Client: The target is methylated-DNA--[protein]-cysteine S-methyltransferase: MSELSIVSLRDKVYELMAQLPEGKVTTYGDLAAMAGYPYAARQVGQIAHGGPISLPWHRLVNAKGGLATGFPDGQESQRQLLKQDGIICDESYRVIDFDERRWRPKL

The starting nanobody, numbered sequentially along its chain, is: DVQLQASGGGSVQAGGSLRLSCVASQNLSSDALLGWYRQVPGSQRERVALIFRESAFYAGSVEGRFTISRDNAKNSIYLQMNNLKPEDSAVYYCRAFYGRIYWGQGTQVTVSS

The predicted pose of the binder on its target:
């Protein structure tokens, strides 16, 4: 993926995360697809790692609703932030009712 | 701890305009995610508008009629509401997110037919 494509992906990912509603989660793959780079889920993870704290990165989960193993201060920290949003996770760090919680924005 | 104070609500006839203001008690980062939400009694708050850096986003029901803006020098967020409809009547709340969520107290908007 070129540096120009990474910048375009990053900007679109930031705009999508800004629009992520309270009580909803999204996935690395969904963000990549919505940003126009459907095979770039790994690059979305890298973007999230360095992203602005003003965006709700704690609501970014994997395709099965699993929390990020590399989340700052660990998955328990991410779980507590999700709880503050009303999103409950199980003991295996997966979002409960993931299909209902998964954001499906109107294009 | 940041406190947000919303103002500018009032009563207007349908087709009219209002401008809401929201002032933060401390400087917010230019990267803060800022927004306006509204709530009708008996319903949950719904998102109306957001601004992040240079980008603004709107609920479909207000797109083309409402404009969100920010003035970082005044620690302020605005919502210009044009062509108001009775369905726009609600308590309006400003919100800032920067590491955590900060809510303003509401300001009532009432649009009569």
């Amino acid at each position: 993926m070129s540096e120009l494509s990474i910048v375009s992906l990053r900007d679109k990912v930031y705009e999508l995360m800004a629009q992520l509603p309270e009580g909803k989660v999204t996935t690395y793959g969904d963000l990549a697809a919505m940003a126009g780079y459907p095979y770039a889920a790994r690059q979305v993870g890298q973007i999230a790692h360095g992203g602005p704290i003003s965006l709700p990165w704690h609501r970014l989960v994997n395709a099965k609703g699993g929390l990020a193993t590399g989340f700052p201060d660990g998955q328990e920290s991410q779980r507590q932030l999700l709880k503050q949003d009303g999103i409950i996770c199980d003991e295996s760090y997966r979002v409960i009712d993931f299909d209902e919680r998964r954001w499906r924005p109107k294009l | 701890d940041v406190q947000l104070q919303a103002s500018g609500g009032g009563s207007v006839q349908a087709g009219g305009s209002l401008r809401l203001s929201c002032v933060a008690s401390q400087n917010l980062s230019s990267d803060a995610l800022l927004g306006w939400y509204r709530q009708v009694p008996g319903s949950q708050r719904e998102r109306v508008a957001l601004i992040f850096r240079e980008s603004a986003f709107y609920a479909g029901s207000v797109e083309g009629r409402f404009t969100i803006s920010r003035d970082n020098a005044k620690n302020s967020i605005y919502l210009q509401m044009n062509n108001l409809k009775p369905e726009d009547s609600a308590v309006y709340y400003c919100r800032a997110f920067y590491g955590r969520i900060y809510w303003g107290q509401g300001t009532q908007v009432t649009v009569s037919s």

Consultant: Every structure and verdict on binding here is a computed prediction, untested by experiment.

Client: The first trial makes the replacements L33F and Y98S. L33 in CDR1 rests on the target's A18, and Y98 in CDR3 on its I53 and S54. Any binding benefit?

Consultant: None; the pair is a large predicted liability, with no reliable docking. Phenylalanine may crowd A18, or serine may leave I53 uncovered.

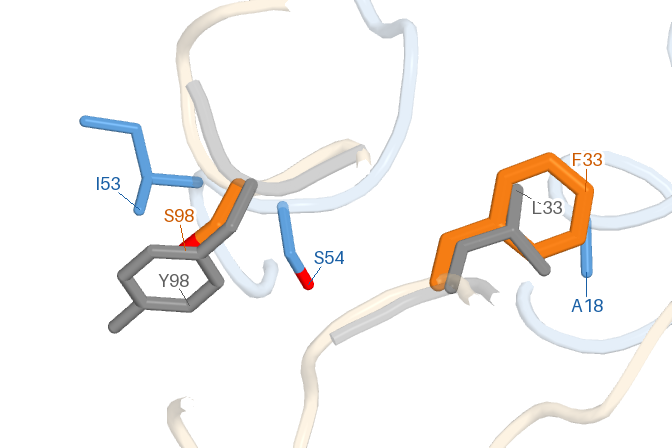
L33F and Y98S near A18, I53 and S54, with old side chains gray, new ones orange and target residues blue. Throughout, dashed lines are the polar contacts of just the one model drawn; the text goes by what most predictions agree on, which may be fewer bonds.

Client: G99 in CDR3 only grazes the target's I53. Does G99E weaken or strengthen the association?

Consultant: It weakens it greatly in the prediction, and no convincing complex forms. The loop may need glycine's flexibility, or a charge may sit badly beside hydrophobic I53.

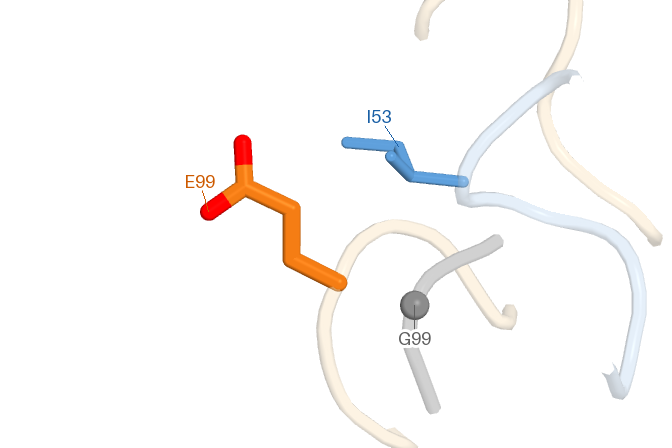
G99E beside the target's I53.

Client: D31 in CDR1 makes a backbone hydrogen bond to the target's S54. Imagine a version differing only by D31T. How would its affinity compare?

Consultant: Predicted affinity is comparable. Threonine keeps the bond, which plausibly depends little on the side chain. The starting design remains the incumbent.

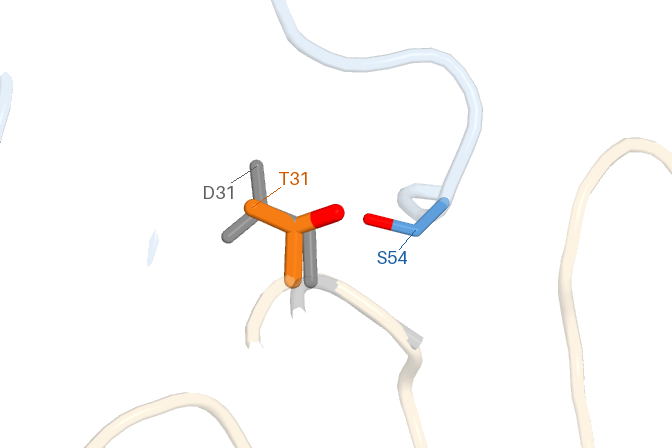
D31T beside the target's S54.

Client: A32 in CDR1 brushes the target's S54, and R53 in CDR2 its Y14 and P52. After A32S and R53G, is binding more or less avid?

Consultant: Less avid, the prediction suggests, and the binder's placement becomes uncertain. Such faint contacts don't explain the loss.

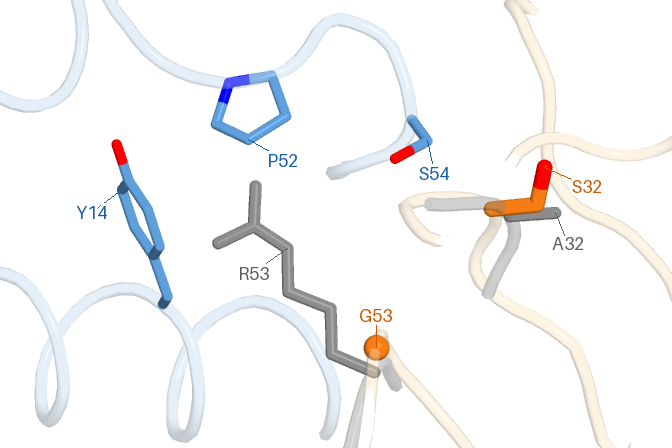
R53G and A32S near the target's Y14, P52 and S54.

Client: A56 in CDR2 has no lasting target contact, while Y98 covers the target's I53 and S54. Explain whether A56T with Y98D gains or loses affinity.

Consultant: It loses much predicted affinity and finds no dependable pose. I suspect the exchange of a ring for a charge against I53, though the pairing prevents firm blame.

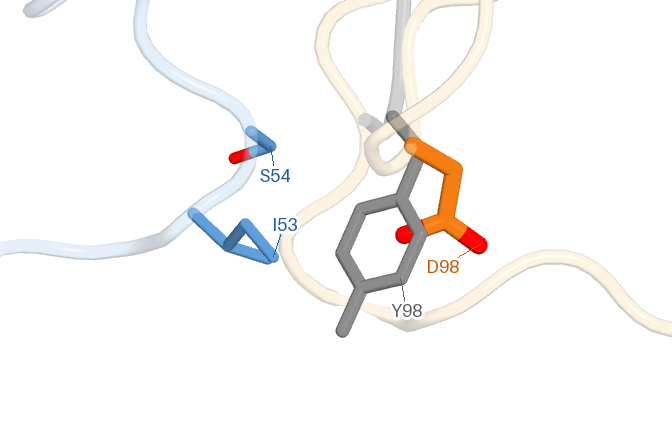
Y98D near the target's I53 and S54.

Client: L33 sits on the target's A18, and F57 in CDR2 lies against its E15 and Q19. Would L33F with F57Y strengthen the grip?

Consultant: No, the modelled grip is far weaker, with no settled complex. Both variants containing L33F fare badly, hinting at limited room over A18, but neither isolates it.

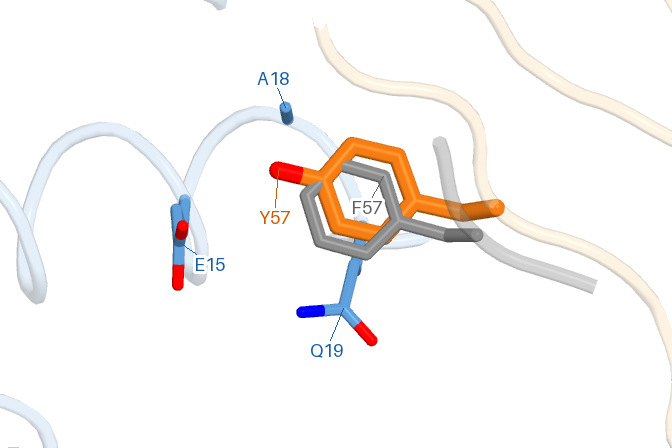
F57Y near the target's E15, A18 and Q19.

Client: In CDR2, F52 leans on the target's Y14 and L55, and S55 hydrogen-bonds to its E15. Any benefit from F52W with S55K?

Consultant: Yes, a predicted benefit, and this becomes the incumbent. W52 keeps the old contacts, reaches the target's P52 and hydrogen-bonds to its S54. K55 lies along E15 and forms a salt bridge with it. Elsewhere, D31 adds a hydrogen bond to S54 and F97 meets the target's H58, while framework R47 loses its bond to the backbone of the target's L20. A broader ring and a complementary charge could each help.

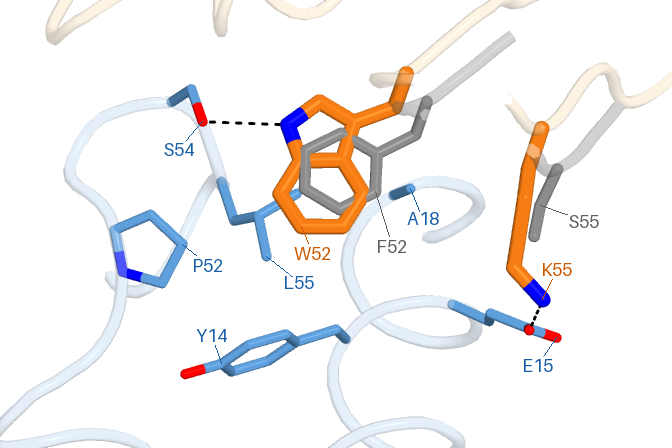
F52W and S55K with the target's Y14, E15, A18, P52, S54 and L55.

Client: F57 covers the target's E15 and Q19, and Y98 its I53 and S54. Do F57A and Y98V weaken or strengthen the association?

Consultant: They weaken the predicted association severely, leaving no trustworthy pose. Both replacements remove aromatic rings, and the smaller side chains probably cannot span the same surface.

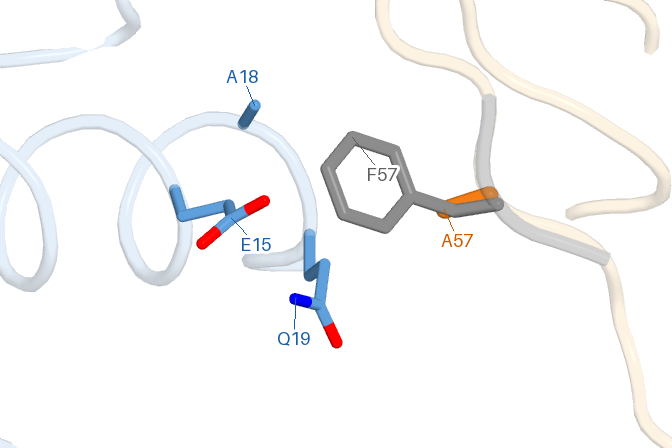
F57A near the target's E15, A18 and Q19.

Client: K55 has its salt bridge to the target's E15. How would a version differing only by K55D compare?

Consultant: Its expected affinity is far lower, and it no longer docks convincingly. Aspartate presumably repels E15, where neutral serine could hydrogen-bond and lysine offers the opposite charge.

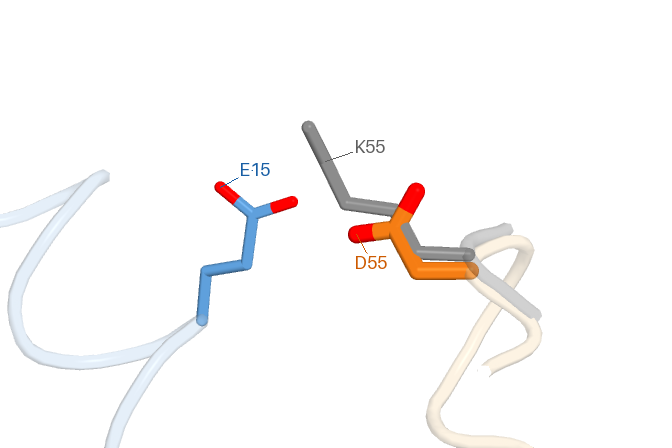
K55D beside the target's E15.

Client: W52 contacts the target's Y14, P52, S54 and L55, and F97 in CDR3 its S54, L55, P56 and H58. After W52F and F97L, is binding more or less avid?

Consultant: Less avid, as modelled. F52 retains the packing but cannot hydrogen-bond to S54, and L97 only skims that serine. D31's extra bond and Y98's contact with S54 also disappear. Those losses might matter, but the cause is unresolved.

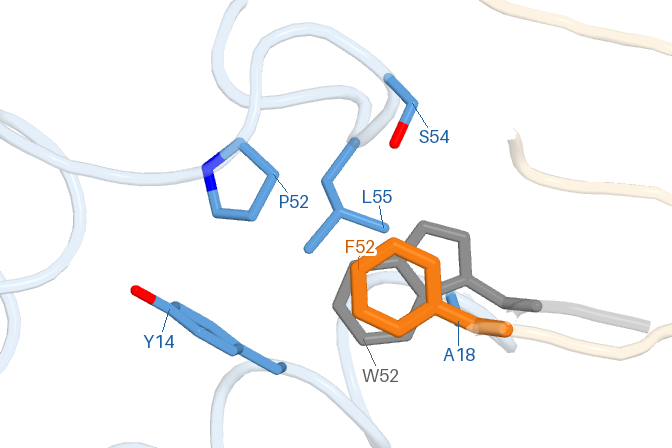
W52F with the target's Y14, A18, P52, S54 and L55.

Client: I101 in CDR3 lightly touches the target's E22, R59 and D85. Does I101S gain or lose affinity?

Consultant: It gains predicted affinity and becomes the incumbent. S101 grazes only E22, and R47 recovers its bond to the L20 backbone. A small polar residue probably suits these charged neighbours better than a greasy one.

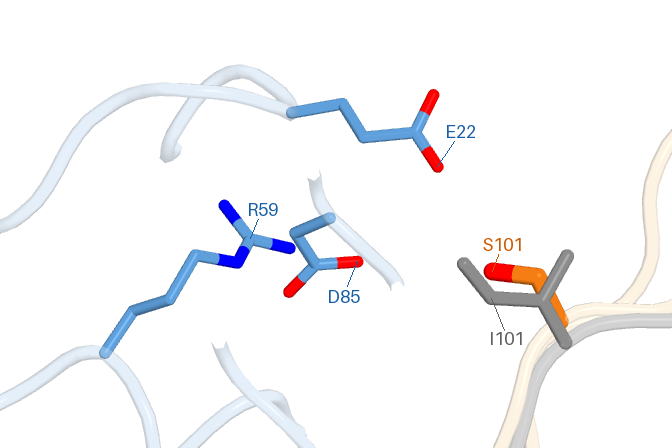
I101S near the target's E22, R59 and D85.

Client: W52 still engages the target's Y14, P52, S54 and L55, and F97 its S54, L55, P56 and H58. Would W52F with F97T strengthen the grip?

Consultant: Yes, the computed grip is stronger, and both replacements carry forward. F52 keeps Y14, P52 and L55 but gives up the hydrogen bond, while T97 scarcely reaches S54. D31 and Y98 also shed contacts with S54. The contacts don't explain the gain, since the leucine version loses much the same ones. Threonine may suit the loop better, but S101 is also present this time.

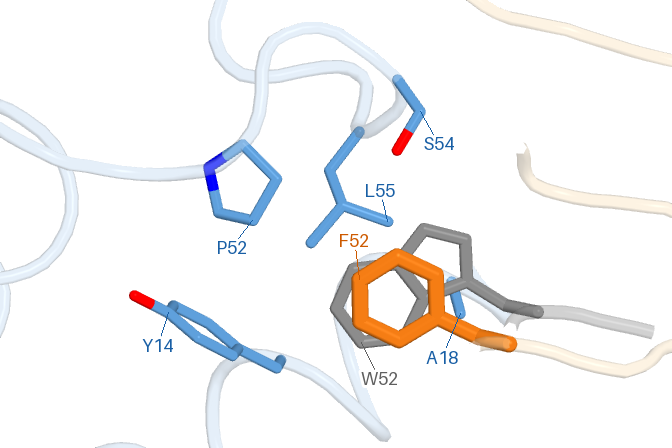
W52F among the target's Y14, A18, P52, S54 and L55.

Client: A56 still has no steady partner on the target. Any benefit from A56T alone?

Consultant: No predicted benefit or harm, so the incumbent stays. T56 finds no partner either. That points to Y98D as the trouble in their earlier pairing, albeit in a different background.

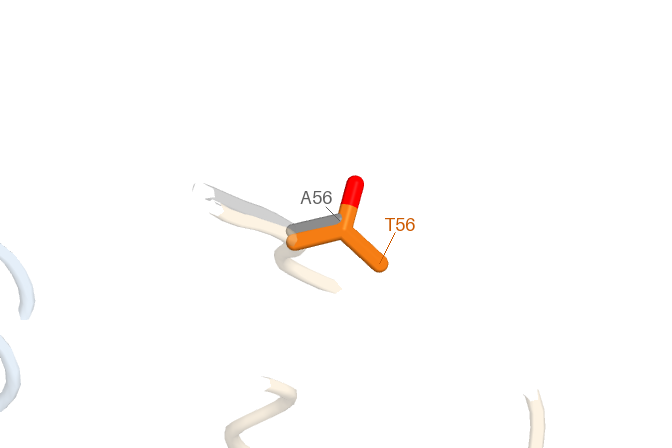
A56T, with no target residue near enough to draw.

Client: F57 rests on the target's E15 and Q19, and R95 in CDR3 forms a salt bridge with its E22. Do F57Q and R95K weaken or strengthen the association?

Consultant: They weaken it sharply in the prediction. Q57 touches and hydrogen-bonds to Q19 but leaves E15, and K95 hardly reaches E22. Keeping the positive charge does not preserve the bridge, perhaps because arginine's reach and shape matter. Either loss could be responsible.

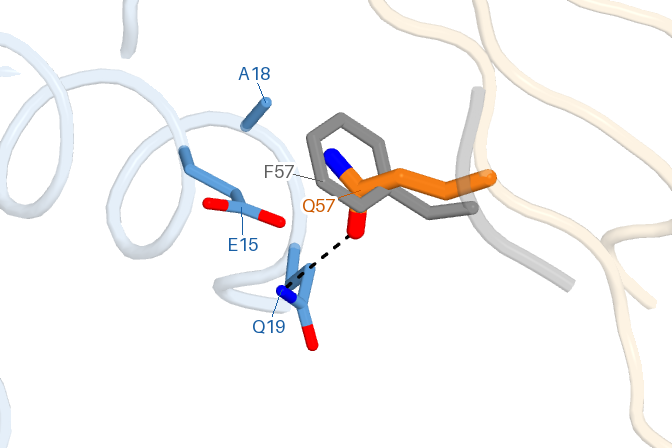
F57Q near the target's E15, A18 and Q19.

Client: L33 meets the target's A18, and F52 its Y14, P52 and L55. How would a version with L33I and F52G compare?

Consultant: Predicted affinity is far lower, with no credible pose. Glycine likely strips the cover from a hydrophobic patch that both phenylalanine and tryptophan fill, though isoleucine's branching could also hurt.

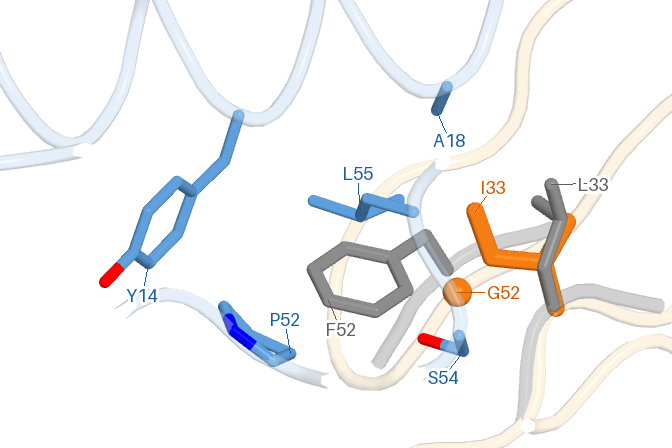
F52G and L33I, laid onto the earlier design's pose, with the target's Y14, A18, P52, S54 and L55.

Client: E54 in CDR2 makes no consistent target contact. After E54K, is binding more or less avid?

Consultant: Apparently neither; modelled binding looks unchanged and E54 stays. K54 also lacks a partner, which probably explains why reversing the charge matters so little here, unlike at neighbouring position 55.

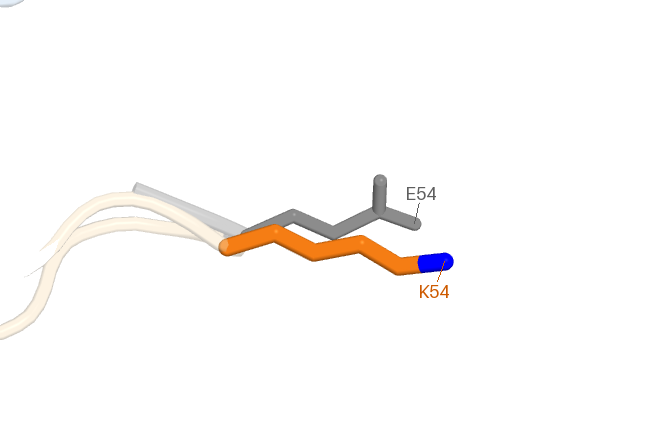
E54K, with no target residue near enough to draw.

Client: L50 in CDR2 presses on the target's Q19, and T97 skims its S54. Does L50S with T97G gain or lose affinity?

Consultant: It loses a great deal of predicted affinity. S50 hydrogen-bonds to the backbone of the target's A18, F57 now touches A18, and G97 still skims S54. The new contacts may not repay the lost packing on Q19, or glycine may loosen CDR3.

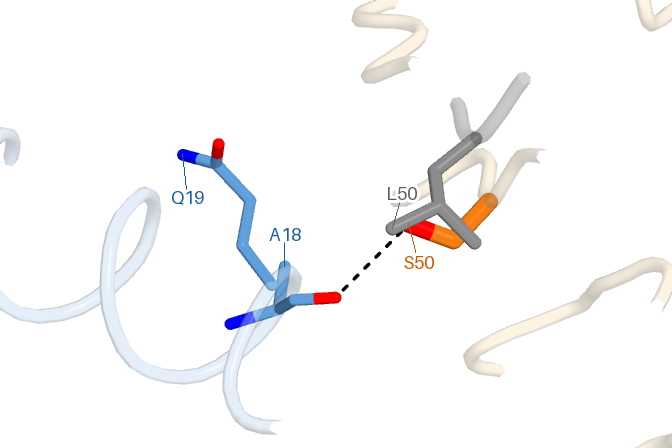
L50S near the target's A18 and Q19.

Client: R53 brushes the target's Y14 and P52, while R95 pairs with its E22. Would R53K with R95D strengthen the grip?

Consultant: No, the predicted grip is much weaker. K53 forms a salt bridge with the target's D11, but D95 loses E22 and merely grazes the target's S54. Repulsion between aspartate and E22 plausibly outweighs the new bridge.

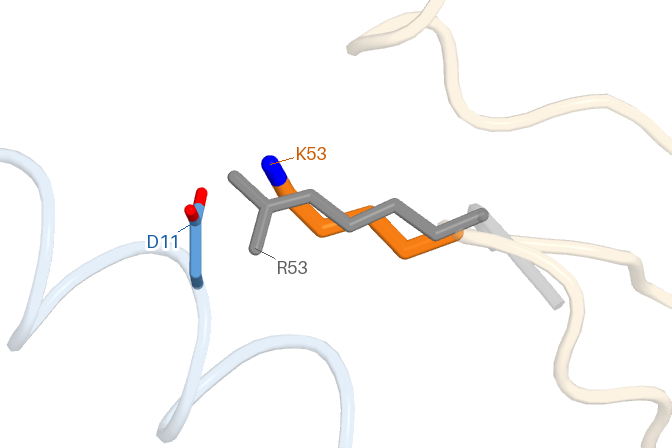
R53K and the target's D11, with the old binder laid onto the new pose.

Client: Which design comes out best?

Consultant: The incumbent, carrying S55K, F97T and I101S, with phenylalanine restored at 52. Its modelled interface is confident, and it is predicted to bind far better than the start. Its sequence is: DVQLQASGGGSVQAGGSLRLSCVASQNLSSDALLGWYRQVPGSQRERVALIFREKAFYAGSVEGRFTISRDNAKNSIYLQMNNLKPEDSAVYYCRATYGRSYWGQGTQVTVSS

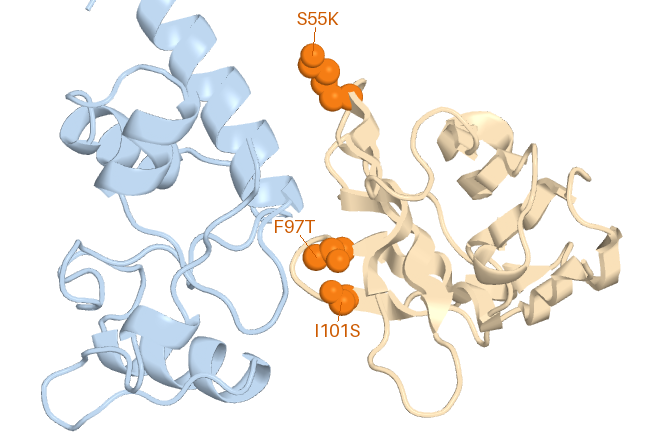
The whole final complex, target pale blue and binder pale orange, with side chains that differ from the start as orange spheres.

Client: What does this target want from a binder?

Consultant: The predictions favor positive charges facing its helical E15 and loop E22, supplied by the binder's K55 and R95. They favor aromatic rings at 52 over the target's Y14, P52 and L55, at 57 over its E15 and Q19, and at 98 against its I53. The binder's L33 and L50 pack on the target's A18 and Q19, while R47 bonds to the Q19 backbone and D31 makes a backbone bond to S54. Small polar residues suit 101 and apparently 97, and positions 31, 54 and 56 tolerate the replacements tried.

The predictions argue against acidic residues at 55 and 99, and probably at 95 and 98. They also discourage shrinking the rings at 52, 57 and 98 or replacing either leucine, although that evidence comes from paired replacements.